# Nanobody Swaps Against a Ubiquitin-Like Domain

The target is a ubiquitin-like domain-containing protein from Adineta steineri, of which this sequence may be a single domain.

Target sequence: MIKVWFQRNQNIPTKTSINPDADIDDLKQKIFDTTDVEQYQTMYNGIILKPSAKIPQDTTDDMPIVFTKIDIVPPSGKPKKFN

Starting nanobody: EVQLVESGGGVVQPGRSLRLSCAASGFTDDNYVDHWVRQAPGKGLEWIGNIYDPDNIYYNPSLKSLVTISRDDSTNTLYLQMNSLRAEDTAIYYCARVLFDPELGTPSTYWGKGTLVTVSS

Structure prediction before any mutation:
Amino acid sequence: MIKVWFQRNQNIPTKTSINPDADIDDLKQKIFDTTDVEQYQTMYNGIILKPSAKIPQDTTDDMPIVFTKIDIVPPSGKPKKFN
Amino acid sequence: EVQLVESGGGVVQPGRSLRLSCAASGFTDDNYVDHWVRQAPGKGLEWIGNIYDPDNIYYNPSLKSLVTISRDDSTNTLYLQMNSLRAEDTAIYYCARVLFDPELGTPSTYWGKGTLVTVSS
Repeated sequence: MIKVWFQRNQNIPTKTSINPDADIDDLKQKIFDTTDVEQYQTMYNGIILKPSAKIPQDTTDDMPIVFTKIDIVPPSGKPKKFN
Repeated sequence: EVQLVESGGGVVQPGRSLRLSCAASGFTDDNYVDHWVRQAPGKGLEWIGNIYDPDNIYYNPSLKSLVTISRDDSTNTLYLQMNSLRAEDTAIYYCARVLFDPELGTPSTYWGKGTLVTVSS
């Protein structure tokens, strides 16, 4: 097991334990229990992490894996000139 | 100037298949993820799926058997294949691209204008 620091949106970073062979998809499945887990963008150190990426082993409370829920609200329902 | 343009929508009969396209232009960052989302009349948004690369494609579990997402990187075009269409698949279909915003350190999301699919006899 390895310790992984992560952050959901702008919440305070927290820590969990996970198998060292796990990928980002495994981590998401562990920490999210909702049907919208796939809508979270995963970032670490300025890089978007794809689901098959290895979990970074050097996370800290100052440098966590950040999960941010994608804003999936499209532009207002009718495309109009915006001011 | 970045742009996403959906196409391929229209009126189709139930039971038919339809492929939607989303052409991306003006993007210079290669660190992104593309999404398909739809909105049926009078309903909220429904996430369909996303694609990072051919080995990292993820679907809404309730739609997984009905749709296939692909992308042609040589043409920078995202695709949504829909099969066995039903009336409840009537919706505006949007593509979206999420990429890292280097100024803020947060993701930026770009949306297409949407393409209407109507499943009707």

The target's site includes helical Glu38 and Gln39, strand residues Gln41, Met43 and Thr68, a loop from Gly46 to Ser52, and a tail from Ile70 onward. Numbering is sequential along each chain and follows no antibody scheme.

Every structure and binding outcome here is a computer prediction rather than a measurement. Each trial alters the current lead, meaning the best design so far.

## CDR2 and the Ser52 loop

Problem 1. Binder Asn56 rests against target Lys50 and hydrogen-bonds to both the side chain and backbone of Ser52. What does N56D do?

Solution. Predicted binding is about the same, so the starting design remains the current lead. Aspartate loses the backbone bond but keeps the other contacts, suggesting that a similarly small, polar group suffices.

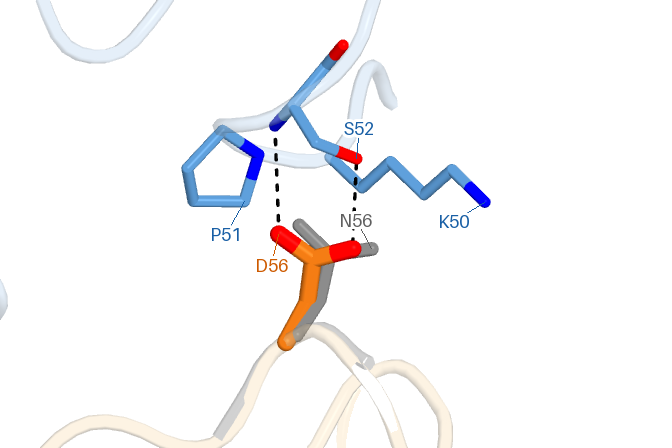
N56D is shown with the old side chain in gray, the new one in orange, and target Lys50, Pro51 and Ser52 in blue. The close-ups each come from a single predicted structure, whose polar contacts are dashed; the description keeps to bonds found in a majority of the models.

## CDR1 and CDR3 around Gln41, Met43 and Ile48

Problem 2. Binder Tyr32 grazes target Ile48, while binder Val98 lies against target Gln41. How do Y32H and V98L fare together?

Solution. The pair gives a better predicted binder, which becomes the current lead. His32 still only brushes Ile48, whereas Leu98 reaches both Gln41 and Ile48. Binder Asn50 gains a hydrogen bond to the target's Glu38 backbone, and binder Pro107 leaves target Thr68. Neither swap can be credited alone.

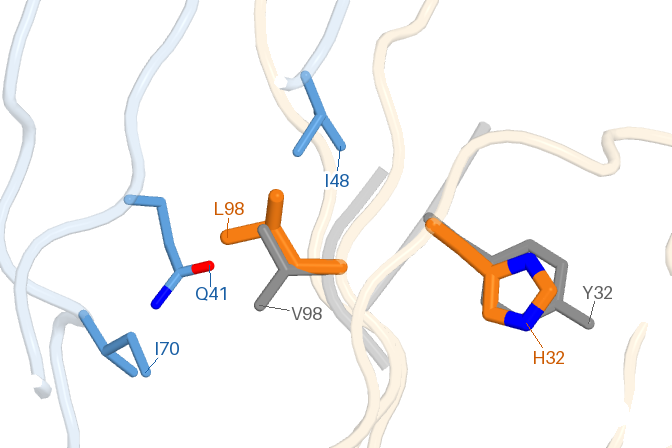
Y32H and V98L appear with target Gln41, Ile48 and Ile70.

Problem 3. Binder Asn31 touches target Ile48 and hydrogen-bonds to its backbone, and binder Val33 meets target Gln41. What follows from N31I with V33H?

Solution. This is a far poorer predicted binder, and it is dropped. The nanobody cannot be placed reliably on the target. Isoleucine's side chain cannot hydrogen-bond, and histidine may crowd Gln41, so either swap could be responsible.

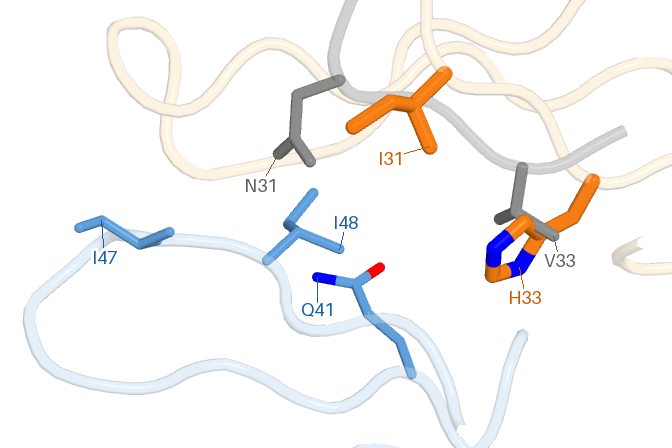
N31I and V33H are drawn with target Gln41, Ile47 and Ile48.

Problem 4. Binder Leu98 spans target Gln41 and Ile48. What is the effect of L98Q?

Solution. The variant is a poorer predicted binder, so leucine stays. Glutamine contacts only Gln41, and its polar amide may be ill suited to a partly hydrophobic patch.

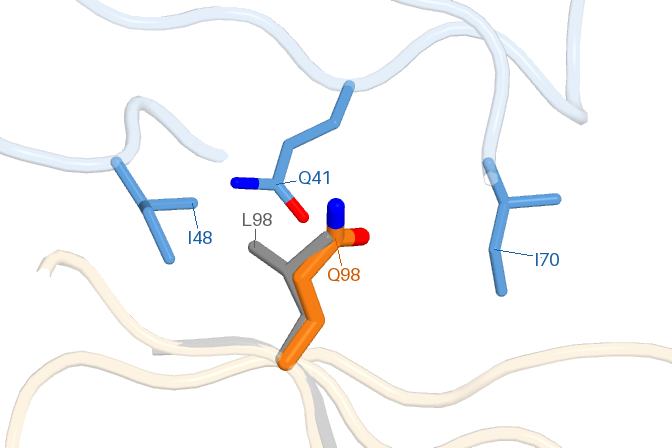
L98Q is shown beside target Gln41, Ile48 and Ile70.

Problem 5. Binder Asn31 still bonds to target Ile48, and binder Val33 still touches target Gln41. What about N31M with V33H?

Solution. The result is a far poorer predicted binder, and neither swap is kept. No trustworthy binding arrangement emerges. Flexible methionine does not rescue the pairing, but with V33H present again, the two positions' effects remain entangled.

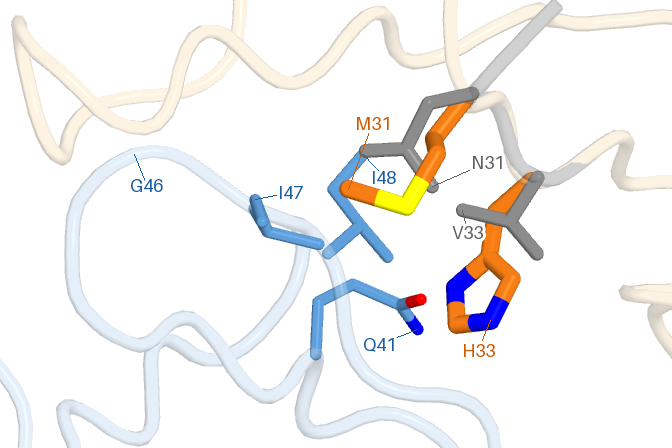
N31M and V33H are overlaid on the current lead's pose, with target Gln41, Gly46, Ile47 and Ile48.

Problem 6. Binder Phe100 covers target Met43 and Gly46. How does F100H compare?

Solution. The prediction hardly moves, and phenylalanine is retained. Histidine touches the same residues, so a flat ring of either kind seems adequate.

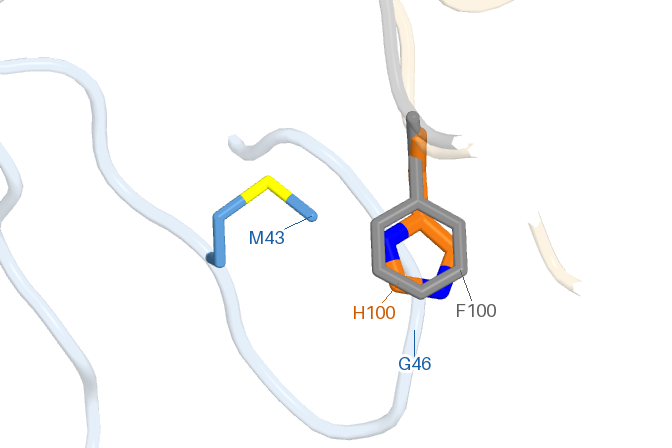
F100H appears next to target Met43 and Gly46.

## CDR2 beside Glu38

Problem 7. Binder Tyr58 leans on target Glu38 and Pro51. What happens with Y58S?

Solution. This variant is a better predicted binder and takes over as the current lead. Serine gives up Pro51 but stays against Glu38 and now hydrogen-bonds to it. A compact hydroxyl donor probably suits this acidic residue more than a bulky ring does.

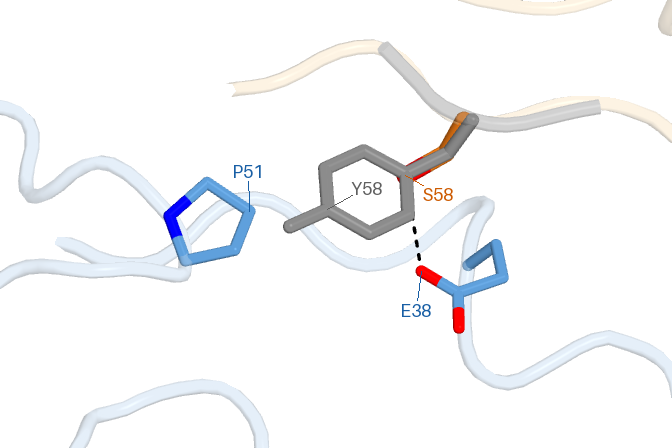
Y58S is drawn with target Glu38 and Pro51.

## CDR3 between strand and tail

Problem 8. Binder Ser108 makes only glancing contact with target Phe82. What does S108L do?

Solution. Predicted binding is essentially unchanged, so serine remains. Leucine settles against target Lys81, perhaps too exposed a spot for added hydrophobic surface to matter.

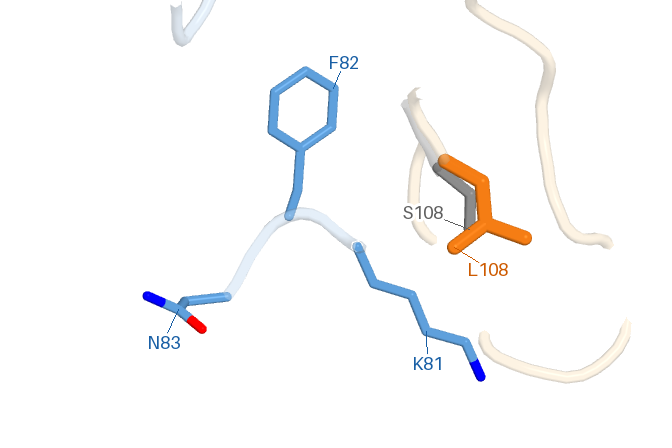
S108L is shown near target Lys81, Phe82 and Asn83.

Problem 9. Binder Leu104 has no consistent partner on the target. How does L104F fare?

Solution. It is a comparable predicted binder and is not adopted. Phenylalanine meets target Phe82, but an aromatic contact on a possibly mobile tail may be worth little.

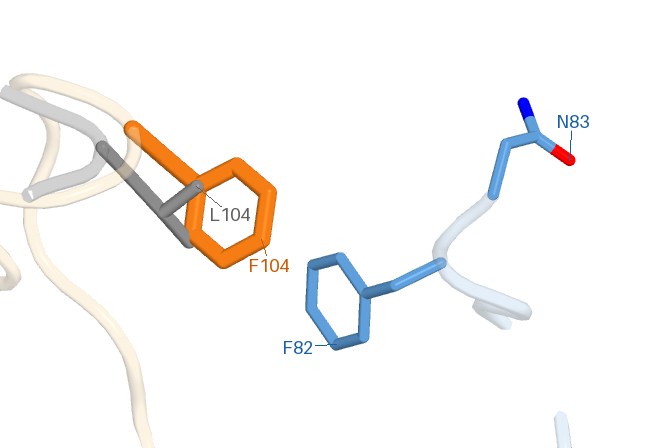
L104F appears with target Phe82 and Asn83.

Problem 10. Binder Pro107 sits against target Met43. What follows from P107M?

Solution. The variant ranks about level with the current lead, which keeps proline. Methionine reaches target Gln41, Met43 and Ile48, while binder Leu98 trades target Ile48 for Ile70. Target Lys81 gains a salt bridge with binder Asp101 and contact with binder Ser108. These added contacts do not explain the flat result.

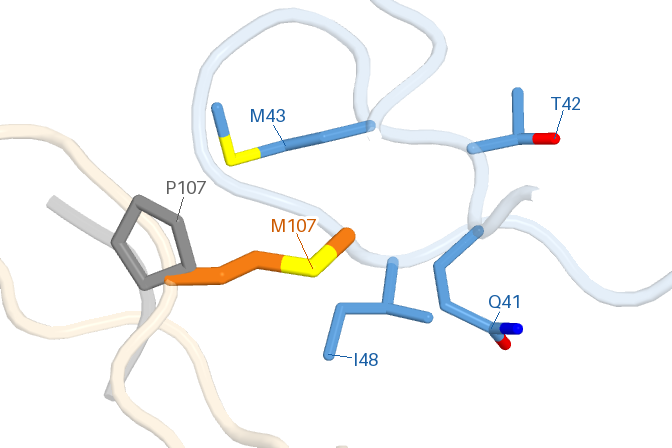
P107M is drawn among target Gln41, Thr42, Met43 and Ile48.

## Along the loop from Ile48 to Ser52

Problem 11. Binder Asn31 touches target Ile48 and bonds to its backbone, while binder Leu104 lacks a lasting contact. What do N31Y and L104T do together?

Solution. They yield a far poorer predicted binder and are discarded. Its position on the target is uncertain. Since position 104 tolerates phenylalanine, and every variant lacking Asn31 fares badly, suspicion falls on N31Y, though no trial isolates it.

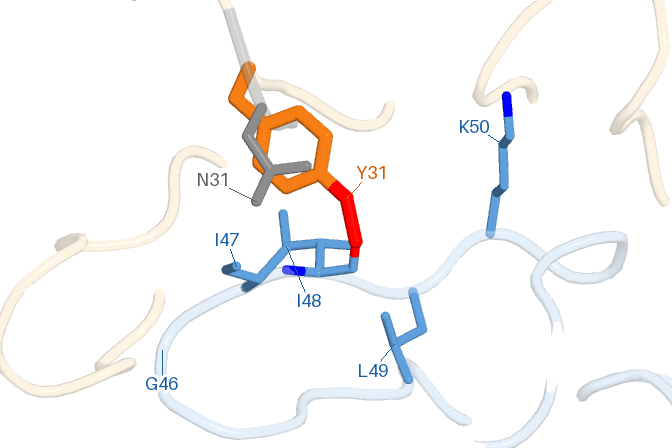
N31Y is shown along target Gly46 through Lys50.

Problem 12. Binder Asn56 now lies against target Lys50 and Pro51, bonding to Ser52 and its backbone. What is the effect of N56H?

Solution. Histidine makes a poorer predicted binder, so asparagine stays. The ring touches all of these residues and bonds to Ser52, but loses the backbone bond. Aspartate loses that bond without penalty, so histidine's bulk or geometry is the likelier cause.

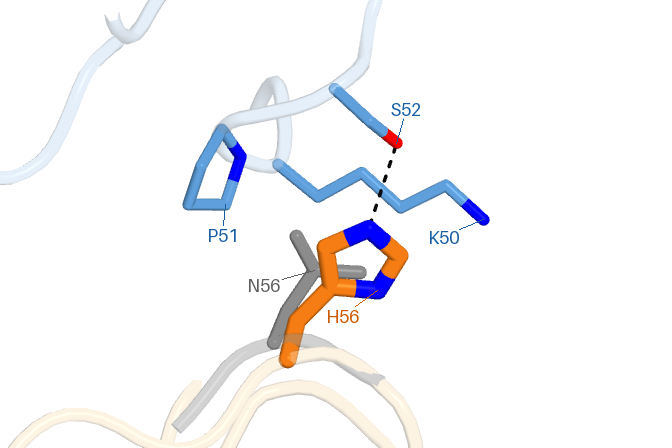
N56H appears beside target Lys50, Pro51 and Ser52.

Problem 13. With binder Asn56 still engaging target Lys50, Pro51 and Ser52, how does N56L compare?

Solution. A far poorer predicted binder results, and the current lead stands. Leucine keeps only the Lys50 contact and forms no hydrogen bond to Ser52, which supports a need for polarity here.

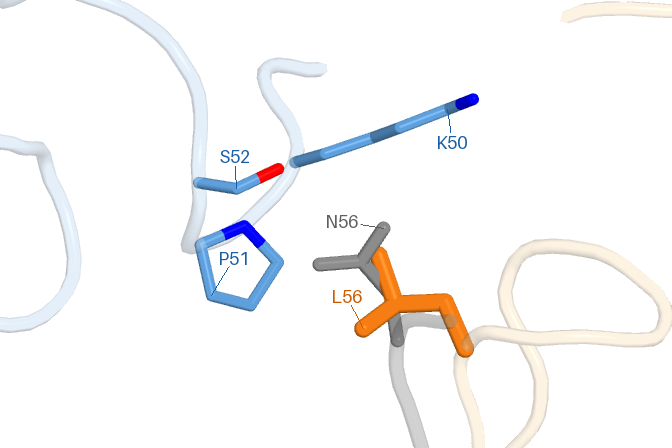
N56L is drawn with target Lys50, Pro51 and Ser52.

## CDR3 facing Gln41, Met43 and Lys81

Problem 14. Binder Thr106 makes no regular contact with the target. What happens with T106G?

Solution. The swap produces a better predicted binder and is carried forward. Glycine merely skims target Met43, but neighboring binder Pro107 regains target Thr68. Glycine's backbone freedom may let the loop settle against the strands.

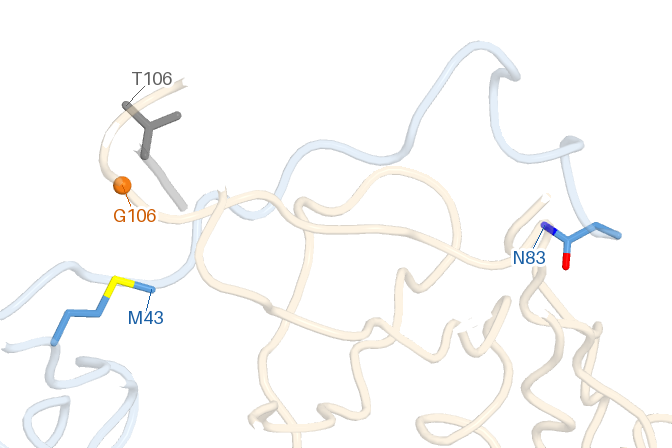
T106G is shown with target Met43 and Asn83.

Problem 15. Binder Leu98 contacts target Gln41 and Ile48. What does L98V, a return to the starting residue, do?

Solution. The variant is a better predicted binder and becomes the current lead. Valine touches only Gln41, while binder Trp111 gains target Ile70. A compact hydrophobic residue may let nearby side chains fit more closely. Glutamine also loses Ile48, so that loss alone is unlikely to explain its poorer result.

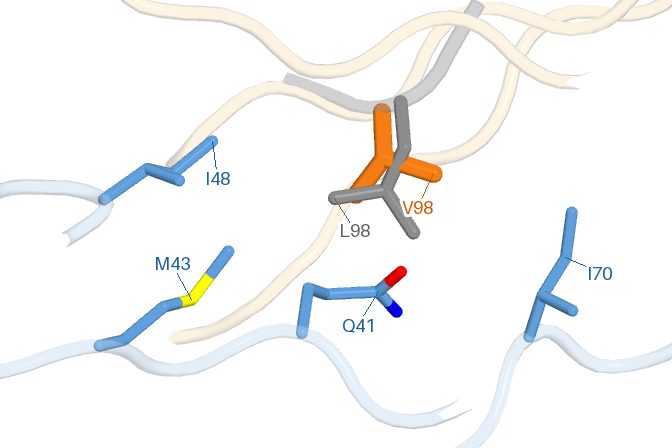
L98V appears among target Gln41, Met43, Ile48 and Ile70.

Problem 16. Binder Asp101 forms a salt bridge with target Lys81 in the current lead. How does D101Q fare?

Solution. It is a poorer predicted binder, so aspartate is kept. Glutamine finds no stable partner, and binder Trp111 loses target Ile70. The charge pair probably helps hold the target's tail against CDR3.

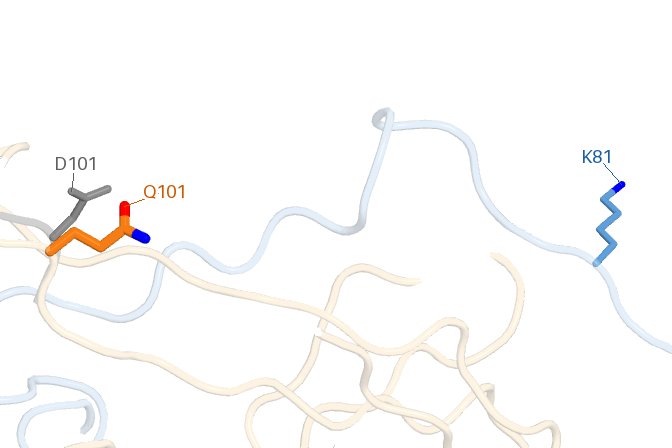
D101Q is drawn with target Lys81.

## The whole interface

The best design comes from trial 15 and carries Y32H, Y58S and T106G, with valine back at position 98. It is a far better predicted binder than the start, and its interface is modelled with confidence.

Final nanobody: EVQLVESGGGVVQPGRSLRLSCAASGFTDDNHVDHWVRQAPGKGLEWIGNIYDPDNISYNPSLKSLVTISRDDSTNTLYLQMNSLRAEDTAIYYCARVLFDPELGGPSTYWGKGTLVTVSS

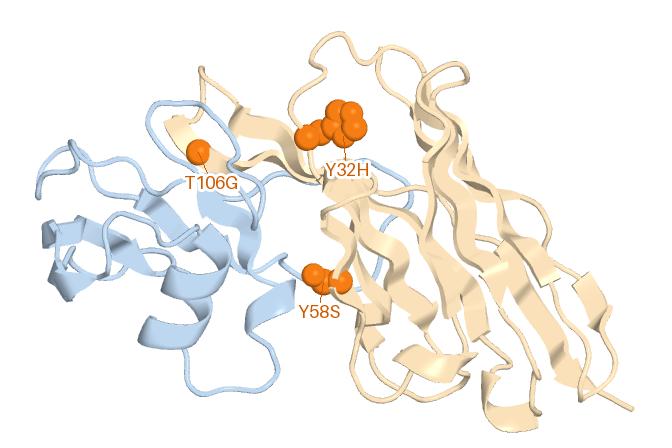
The final complex shows the target in pale blue and the binder in pale orange, with side chains that differ from the start as orange spheres.

The modelled interface rests partly on positions these trials never vary. Binder Leu45, Tyr94 and Trp111 cover the target's hydrophobic stretch from Ile70 to Pro75. Binder Trp47 meets target Glu38 and Gln39, binder His35 bonds to target Gln41, and binder Tyr52 and Asp53 engage target Lys50 through packing and charge.

Around these, the predictions favor small polar binder residues at 56 and 58 to hydrogen-bond with target Ser52 and Glu38, and aspartate at 101 to pair with target Lys81. They also favor compact, hydrophobic valine at 98 in the final setting and glycine at 106, while accepting either tested ring at 100. Binder Asn31 and Val33 are best retained, although the evidence comes only from paired swaps.

Larger hydrophobic side chains at 104, 107 or 108 add contacts without a predicted gain. The changes that the predictions argue against are a bulky or nonpolar residue at 56, a polar amide at 98, and loss of the negative charge at 101.